User: The target is a nucleotidyltransferase from the Patescibacteria group.

Target sequence: MAKKTSAKINKTIKDYIDVIRQDMPVSKVVLFGSHAKGKAKQGSDIDIAIVSDKFGKNPRKEGQYLFRKLWKVKNSAIDPVGYSPKDFNSSNPSPLLHEIRKHGKEVKV

Starting minibinder: DEFEEDFLDEEEDEEDLEDLFEELFDEVDEVIDKIVKRKKLSKKEKMKEAEKVLEAIIKSPSFKEFYEKAEKRDPRKAKIMIRLLYRYLLRFVQ

The predicted pose of the binder on its target:
């Protein structure tokens, strides 16, 4: 049961990231939130942070891009957030970024 | 003939739908920006405004055109858009 859920989640993330990689390099993907903590319930969003040097200039348009790609792959479960490498490694992270860096789990894709 | 037309239409329809998606979300962002600029809102008030925005968008001619085109291709993909639009709006309620 747990292995099938993890494998399904990893495949879901990979299918999404593969589409994004057609447009830009992705240097890191980090699973965070309930799925990373092992507390996910049925219907929980799959929270991921995506690191690319193409992010960081226009967060509004980058958010639109990320949701357009969710729609392209027919995914309504992933909740994505984009970071530039500079922002991801910031010395003064937001509370969300702090959680991602402290408690997130890098996904190899 | 018809076989070839289906193949080309499918690719062109997908690209057109992505353009309509972008235009739709630009419209959404403009409305959200107006709400944010008008006054400071509590989380409850932001949620109420987001629901009003969603209602107005789904009734708009732009969304109806998008939804009809998407539904002809894949009814499930059309339904996912409504869920994605709602989740996108909720990101600004934070």
């Amino acid at each position: 049961m747990a292995k099938k859920t993890s494998a399904k989640i990893n495949k879901t993330i990979k299918d999404y990231i593969d589409v994004i990689r057609q447009d830009m390099p992705v240097s890191k993907v980090v699973l965070f939130g309930s799925h990373a903590k092992g507390k996910a319930k049925q219907g929980s969003d799959i929270d991921i942070a995506i690191v690319s040097d193409k992010f960081g200039k226009n967060p509004r348009k980058e958010g639109q891009y990320l949701f357009r790609k969710l729609w392209k792959v027919k995914n309504s479960a992933i909740d994505p957030v984009g970071y530039s490498p500079k922002d991801f490694n910031s010395s003064n992270p937001s509370p969300l970024l702090h959680e991602i860096r402290k408690h997130g789990k890098e996904v190899k894709v | 003939d018809e076989f070839e037309e289906d193949f080309l239409d499918e690719e062109e329809d997908e690209e057109d739908l992505e353009d309509l998606f972008e235009e739709l979300f630009d419209e959404v962002d403009e409305v959200i920006d107006k709400i944010v600029k008008r006054k400071k809102l509590s989380k409850k008030e932001k949620m109420k405004e987001a629901e009003k925005v969603l209602e107005a968008i789904i009734k708009s001619p732009s969304f109806k055109e998008f939804y009809e085109k998407a539904e002809k291709r894949d009814p499930r993909k059309a339904k996912i858009m409504i869920r994605l639009l709602y989740r996108y709006l909720l990101r600004f309620v934070q």

Model: All structures and outcomes here are computed predictions, with no experimental measurement behind them.

User: What does the binder substitution E22Q do in the first trial?

Model: Predicted affinity holds about level. Glu22, on the binder's first helix, only grazes the target's Gln64 and Arg68, whereas glutamine hydrogen-bonds to both. Those bonds bring no clear benefit, and the starting design remains the incumbent.

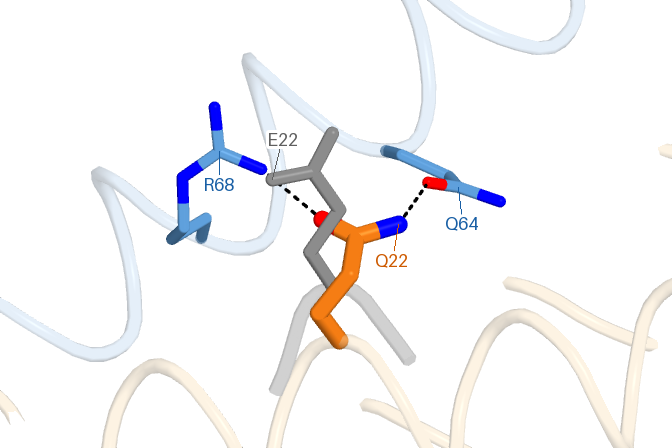
E22Q beside target Gln64 and Arg68, with the old side chain gray, the new one orange and target residues blue. Only one of the repeated predictions is pictured each time, with dashes for its possible hydrogen bonds; the description keeps to bonds found in a majority of the models.

User: What about L84M?

Model: Predicted affinity falls sharply. Leu84, on the binder's fourth helix, nestles against the target's Phe67, Leu70 and Trp71. Methionine is also hydrophobic, yet the variant has no reliable docking arrangement, suggesting that this patch needs leucine's particular shape.

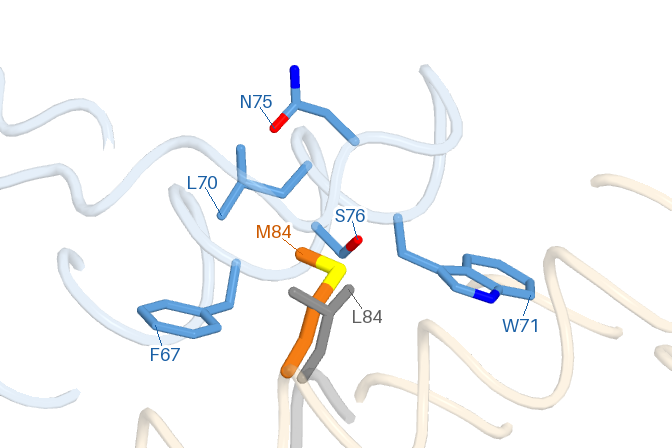
L84M laid onto the earlier pose, near target Phe67, Leu70 and Trp71.

User: And R83L with Y88D?

Model: The pair causes a large fall in predicted affinity. On the fourth helix, Arg83 touches the target's Ser76, and Tyr88 lies against its Gln64 and Phe67. Putting a charge beside Phe67 could be costly, but the variant cannot be placed with confidence, and neither substitution is isolated.

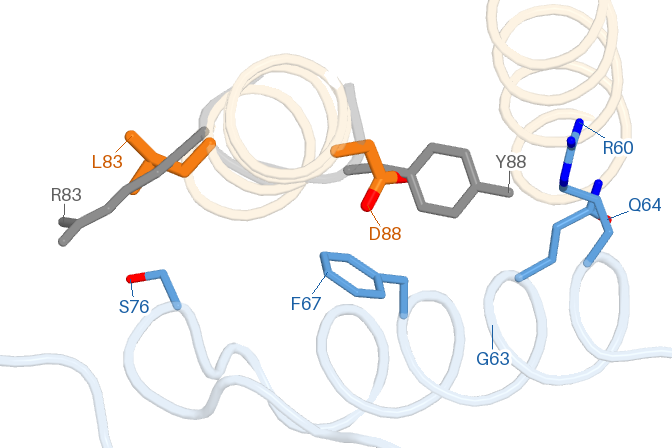
Y88D and R83L laid onto the earlier pose, near target Gln64, Phe67 and Ser76.

User: How do F21Q and I80Y fare together?

Model: Predicted affinity drops steeply. The first helix's Phe21 covers the target's Phe67, Arg68 and Trp71, while glutamine reaches only Trp71, adding a hydrogen bond. Ile80 touches target Lys74; tyrosine instead meets Asn75 and bonds to the Leu70 backbone. The new polar contacts may not repay the lost packing.

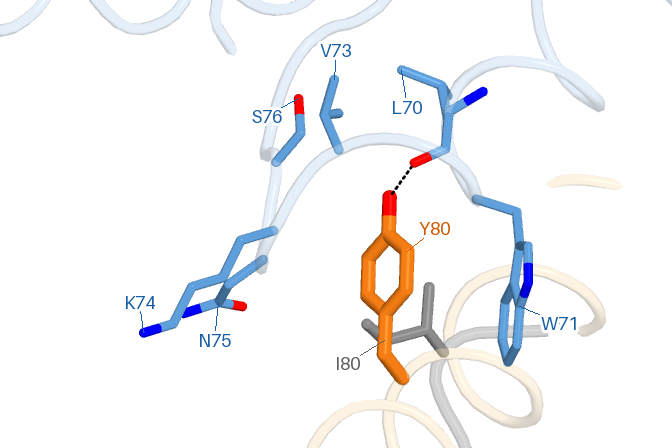
I80Y near target Leu70, Lys74 and Asn75.

User: What happens with D26N?

Model: Predicted affinity rises, making this the incumbent. Asp26, on the first helix, forms a salt bridge with the target's Lys61 and a hydrogen bond with Gln64. Asparagine keeps only the hydrogen bond, but the binder's Phe25 gains contact with target Phe67 and Arg68, and its Ile32 with Arg60. The neutral amide may let this helix settle better.

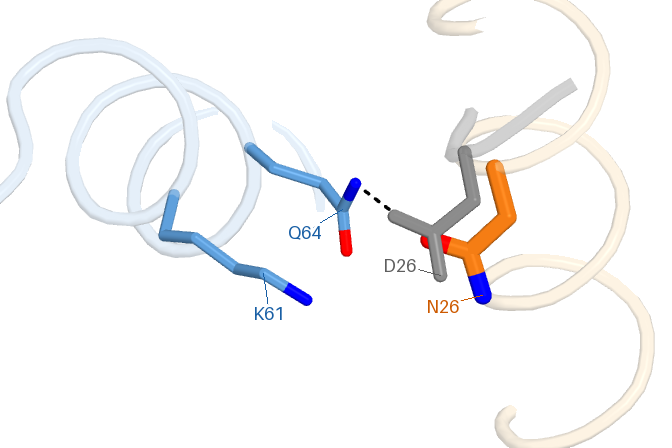
D26N beside target Lys61 and Gln64.

User: What follows from L84V plus Y88L?

Model: A large loss of predicted affinity. Valine keeps the target's Phe67 but no longer reaches Leu70 or Trp71. Leucine at 88 retains Gln64 and Phe67, but gives up the tyrosine's contact with Gly63 and its hydrogen bond to the target's Arg60 backbone. Both smaller side chains probably underfill the interface.

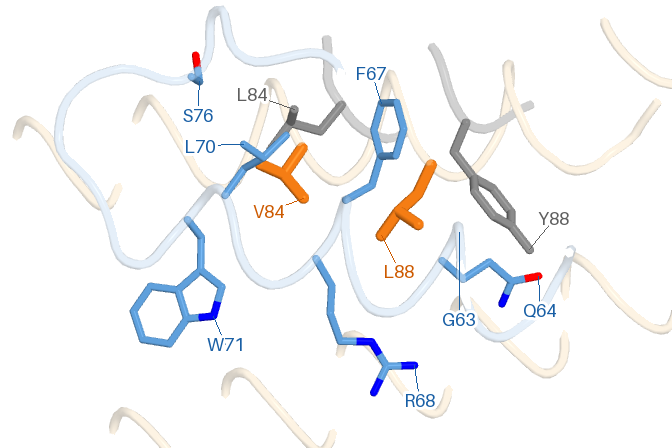
L84V and Y88L near target Gly63, Gln64, Phe67, Leu70 and Trp71.

User: And I32Q with K77Y?

Model: Predicted affinity falls a long way. Glutamine loses Ile32's hold on the target's Arg60. On the fourth helix, Lys77 lies against target Trp71, Lys72 and Lys74, with its backbone hydrogen-bonded to Trp71; tyrosine preserves all but the Lys72 contact. Either loss could contribute.

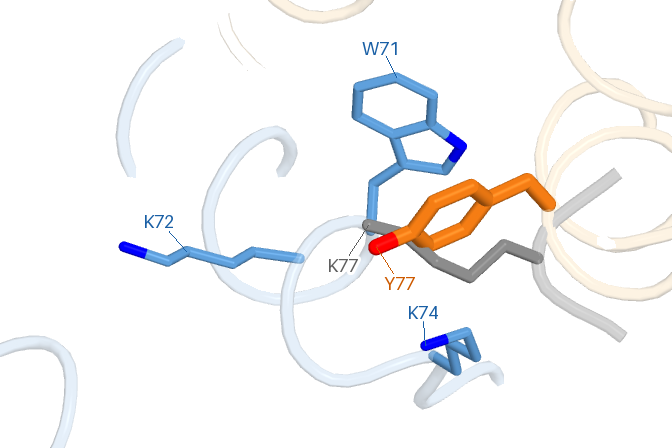
K77Y beside target Trp71, Lys72 and Lys74.

User: How about K77Q with R91N?

Model: This trial lowers predicted affinity greatly. Gln77 loses the backbone bond to the target's Trp71 and the contact with Lys72. Arg91, further along the same helix, pairs with target Asp79 and bonds to the Pro80 backbone. Short, neutral asparagine does neither and keeps only the Phe67 contact, which plausibly explains part of the fall.

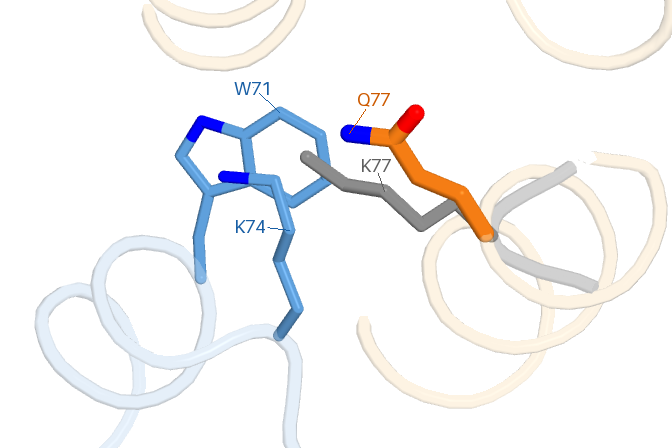
K77Q near target Trp71 and Lys74, with the old binder laid onto the new pose.

User: What do F66L and K77D do?

Model: Predicted affinity is much lower. Neither residue at 66, on the third helix, touches the target steadily in this comparison. Asp77 forms a salt bridge with the target's Lys74 but lets go of Trp71 and Lys72, and the binder's Asp74 loses its own bridge to that lysine. The new charge pair may merely replace an old one.

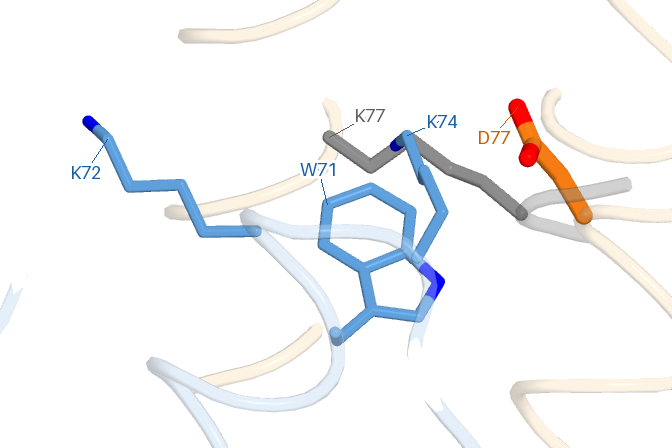
K77D beside target Trp71, Lys72 and Lys74.

User: And Y88R alone?

Model: Predicted affinity plunges. Tyr88 spans the target's Arg60, Gly63, Gln64 and Phe67, and with arginine no dependable binding arrangement emerges. The flat ring probably fits this helical surface better than a flexible, positive chain close to Arg60.

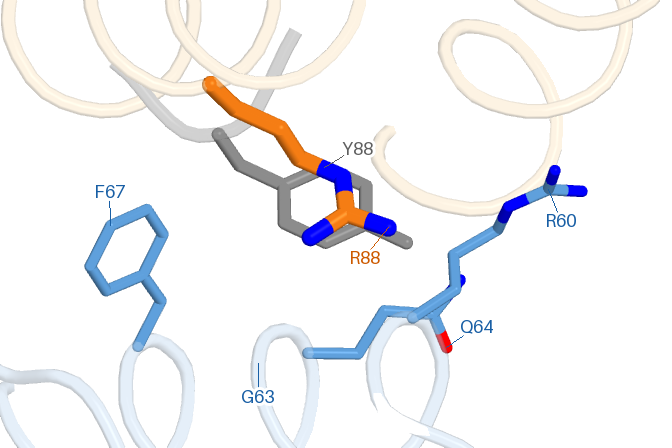
Y88R near target Arg60, Gly63, Gln64 and Phe67.

User: What comes of F21I with M81A?

Model: Predicted affinity rises, and both substitutions join D26N in the incumbent. Ile21 gives up the phenylalanine's contact with target Arg68 but stays on Trp71, which Ala81, on the fourth helix, touches as methionine did. The binder's Lys77 gains a hydrogen bond to the target's Lys72 backbone. Less bulk may accommodate Trp71 better, though neither substitution can be credited alone.

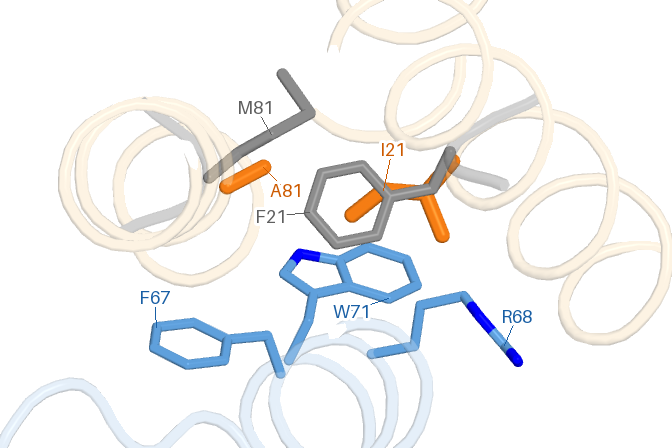
F21I and M81A near target Phe67, Arg68 and Trp71.

User: What does E22W do?

Model: It leaves predicted affinity essentially unchanged, so the incumbent stands. Tryptophan rests against the target's Arg68, as glutamate now does, and adds a hydrogen bond to Gln64, while the binder's Leu17 slips off Trp71. Taken with E22Q, this suggests a tolerant position.

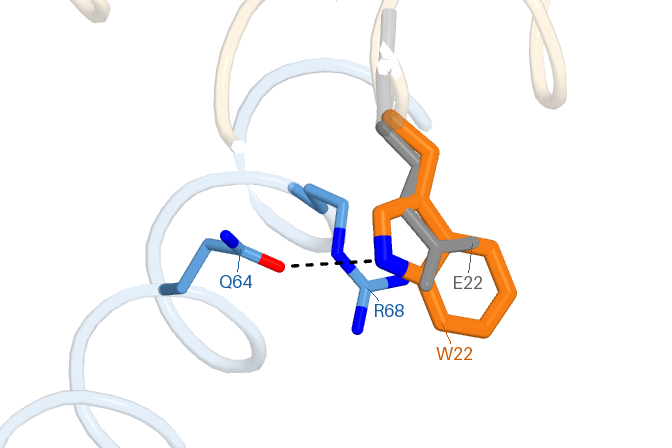
E22W beside target Gln64 and Arg68.

User: And R87G?

Model: Predicted affinity falls. From the fourth helix, Arg87 lies against the target's Phe67, hydrogen-bonds to the backbone of Ser76 and Ile78, and pairs with Asp79. Glycine just brushes Phe67. Losing that network is the likely cost, and glycine may also loosen the helix.

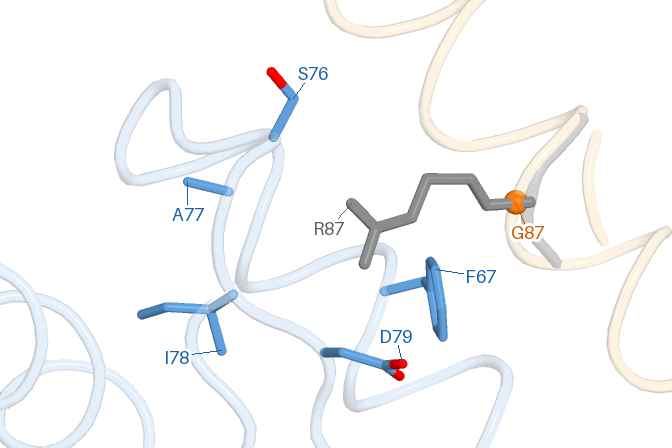
R87G near target Phe67, Ser76, Ile78 and Asp79.

User: How do F25M and D33E fare?

Model: There is a steep fall in predicted affinity. Met25 keeps the target's Gln64 and Arg68 but loses the phenylalanine's contact with Phe67. Asp33, also on the first helix, forms a salt bridge with target Arg60, which the longer glutamate hardly reaches. Both swaps are conservative, so precise geometry seems to matter at one or both positions.

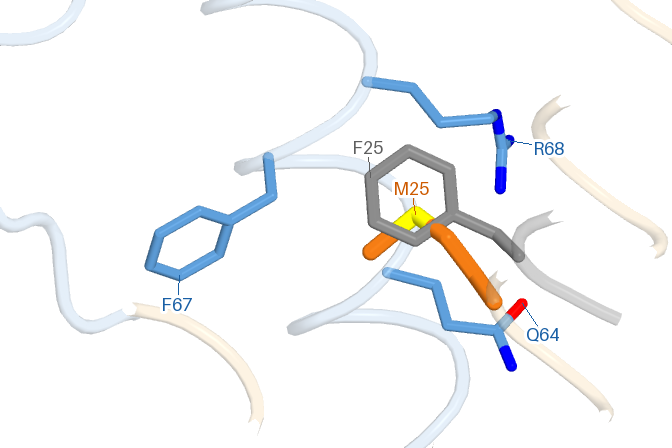
F25M beside target Gln64, Phe67 and Arg68.

User: What about V28I with A70L?

Model: Predicted affinity declines sharply. Neither valine nor isoleucine at 28 makes steady contact with the target. On the third helix, Leu70 reaches the target's Trp71, which alanine does not, while the binder's Phe66, in contact with that ring in the incumbent, loses it. Crowding near Trp71 or within the binder is a possible cause.

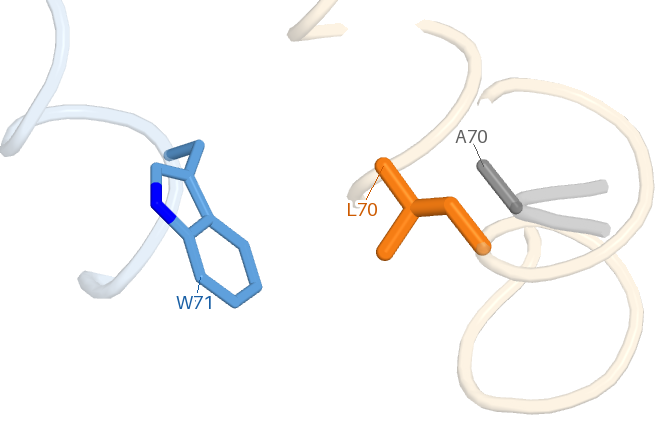
A70L beside target Trp71.

User: And N26Y with L84Y?

Model: Predicted affinity falls heavily. Tyr26 loses the asparagine's hydrogen bond to the target's Gln64 and finds no stable partner. Tyr84 keeps target Phe67 but leaves Leu70 and Trp71 for Pro80 and Gly63, bonding to the latter's backbone. The binder shifts on the target, perhaps because the ring cannot fit leucine's place.

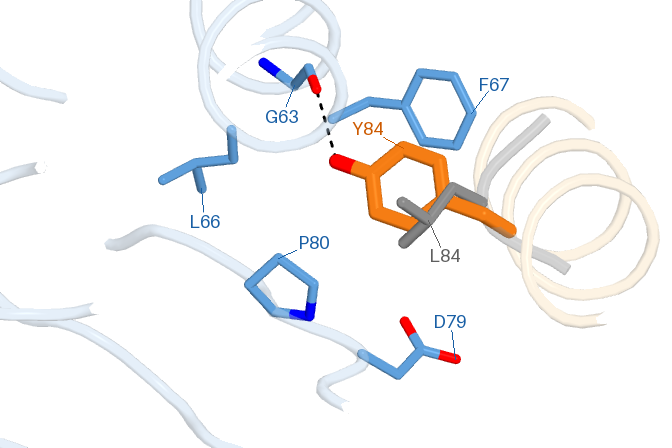
L84Y near target Gly63, Phe67 and Pro80, with the old binder laid onto the new pose.

User: What does D33L do?

Model: Predicted affinity stays about the same, and the incumbent is retained. Leucine replaces the salt bridge to the target's Arg60 with nonpolar contact, while the binder's Ile32 loses touch with that arginine. The charge at 33 appears replaceable.

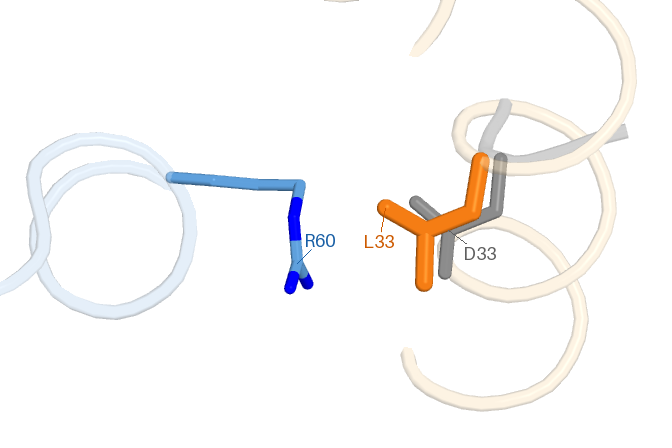
D33L beside target Arg60.

User: Which design is best overall, and what does this target want?

Model: The best carries F21I, D26N and M81A, and its predicted affinity is far above that of the start.

Its sequence: DEFEEDFLDEEEDEEDLEDLIEELFNEVDEVIDKIVKRKKLSKKEKMKEAEKVLEAIIKSPSFKEFYEKAEKRDPRKAKIAIRLLYRYLLRFVQ

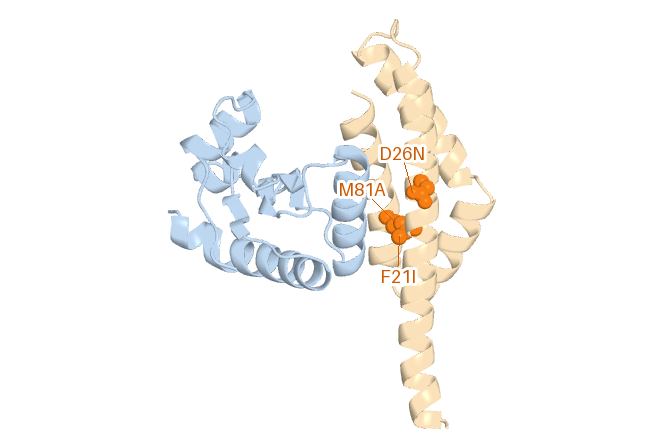
The whole final complex, with the target pale blue, the binder pale orange and side chains that differ from the start as orange spheres.

The predictions favor close, nonpolar packing along the target helix bearing Phe67, Leu70 and Trp71. On the binder, that means leucine at 84, tyrosine at 88 and the smaller Ile21 and Ala81 together beside Trp71. Phe25 and Lys77 also look worth keeping, though they change only in paired trials.

Around this core, they favor arginine at binder position 87, and probably 91, to reach the target's Asp79 and nearby backbone, and neutral asparagine at 26 facing Gln64. Position 22 accepts glutamate, glutamine or tryptophan, and 33 accepts aspartate or leucine.

They argue against reshaping Leu84, putting a charge at 88 or stripping the side chain from 87, and more tentatively against added bulk at binder positions 28 and 70. An extra hydrogen bond or salt bridge does not by itself raise predicted affinity, especially where existing packing is lost.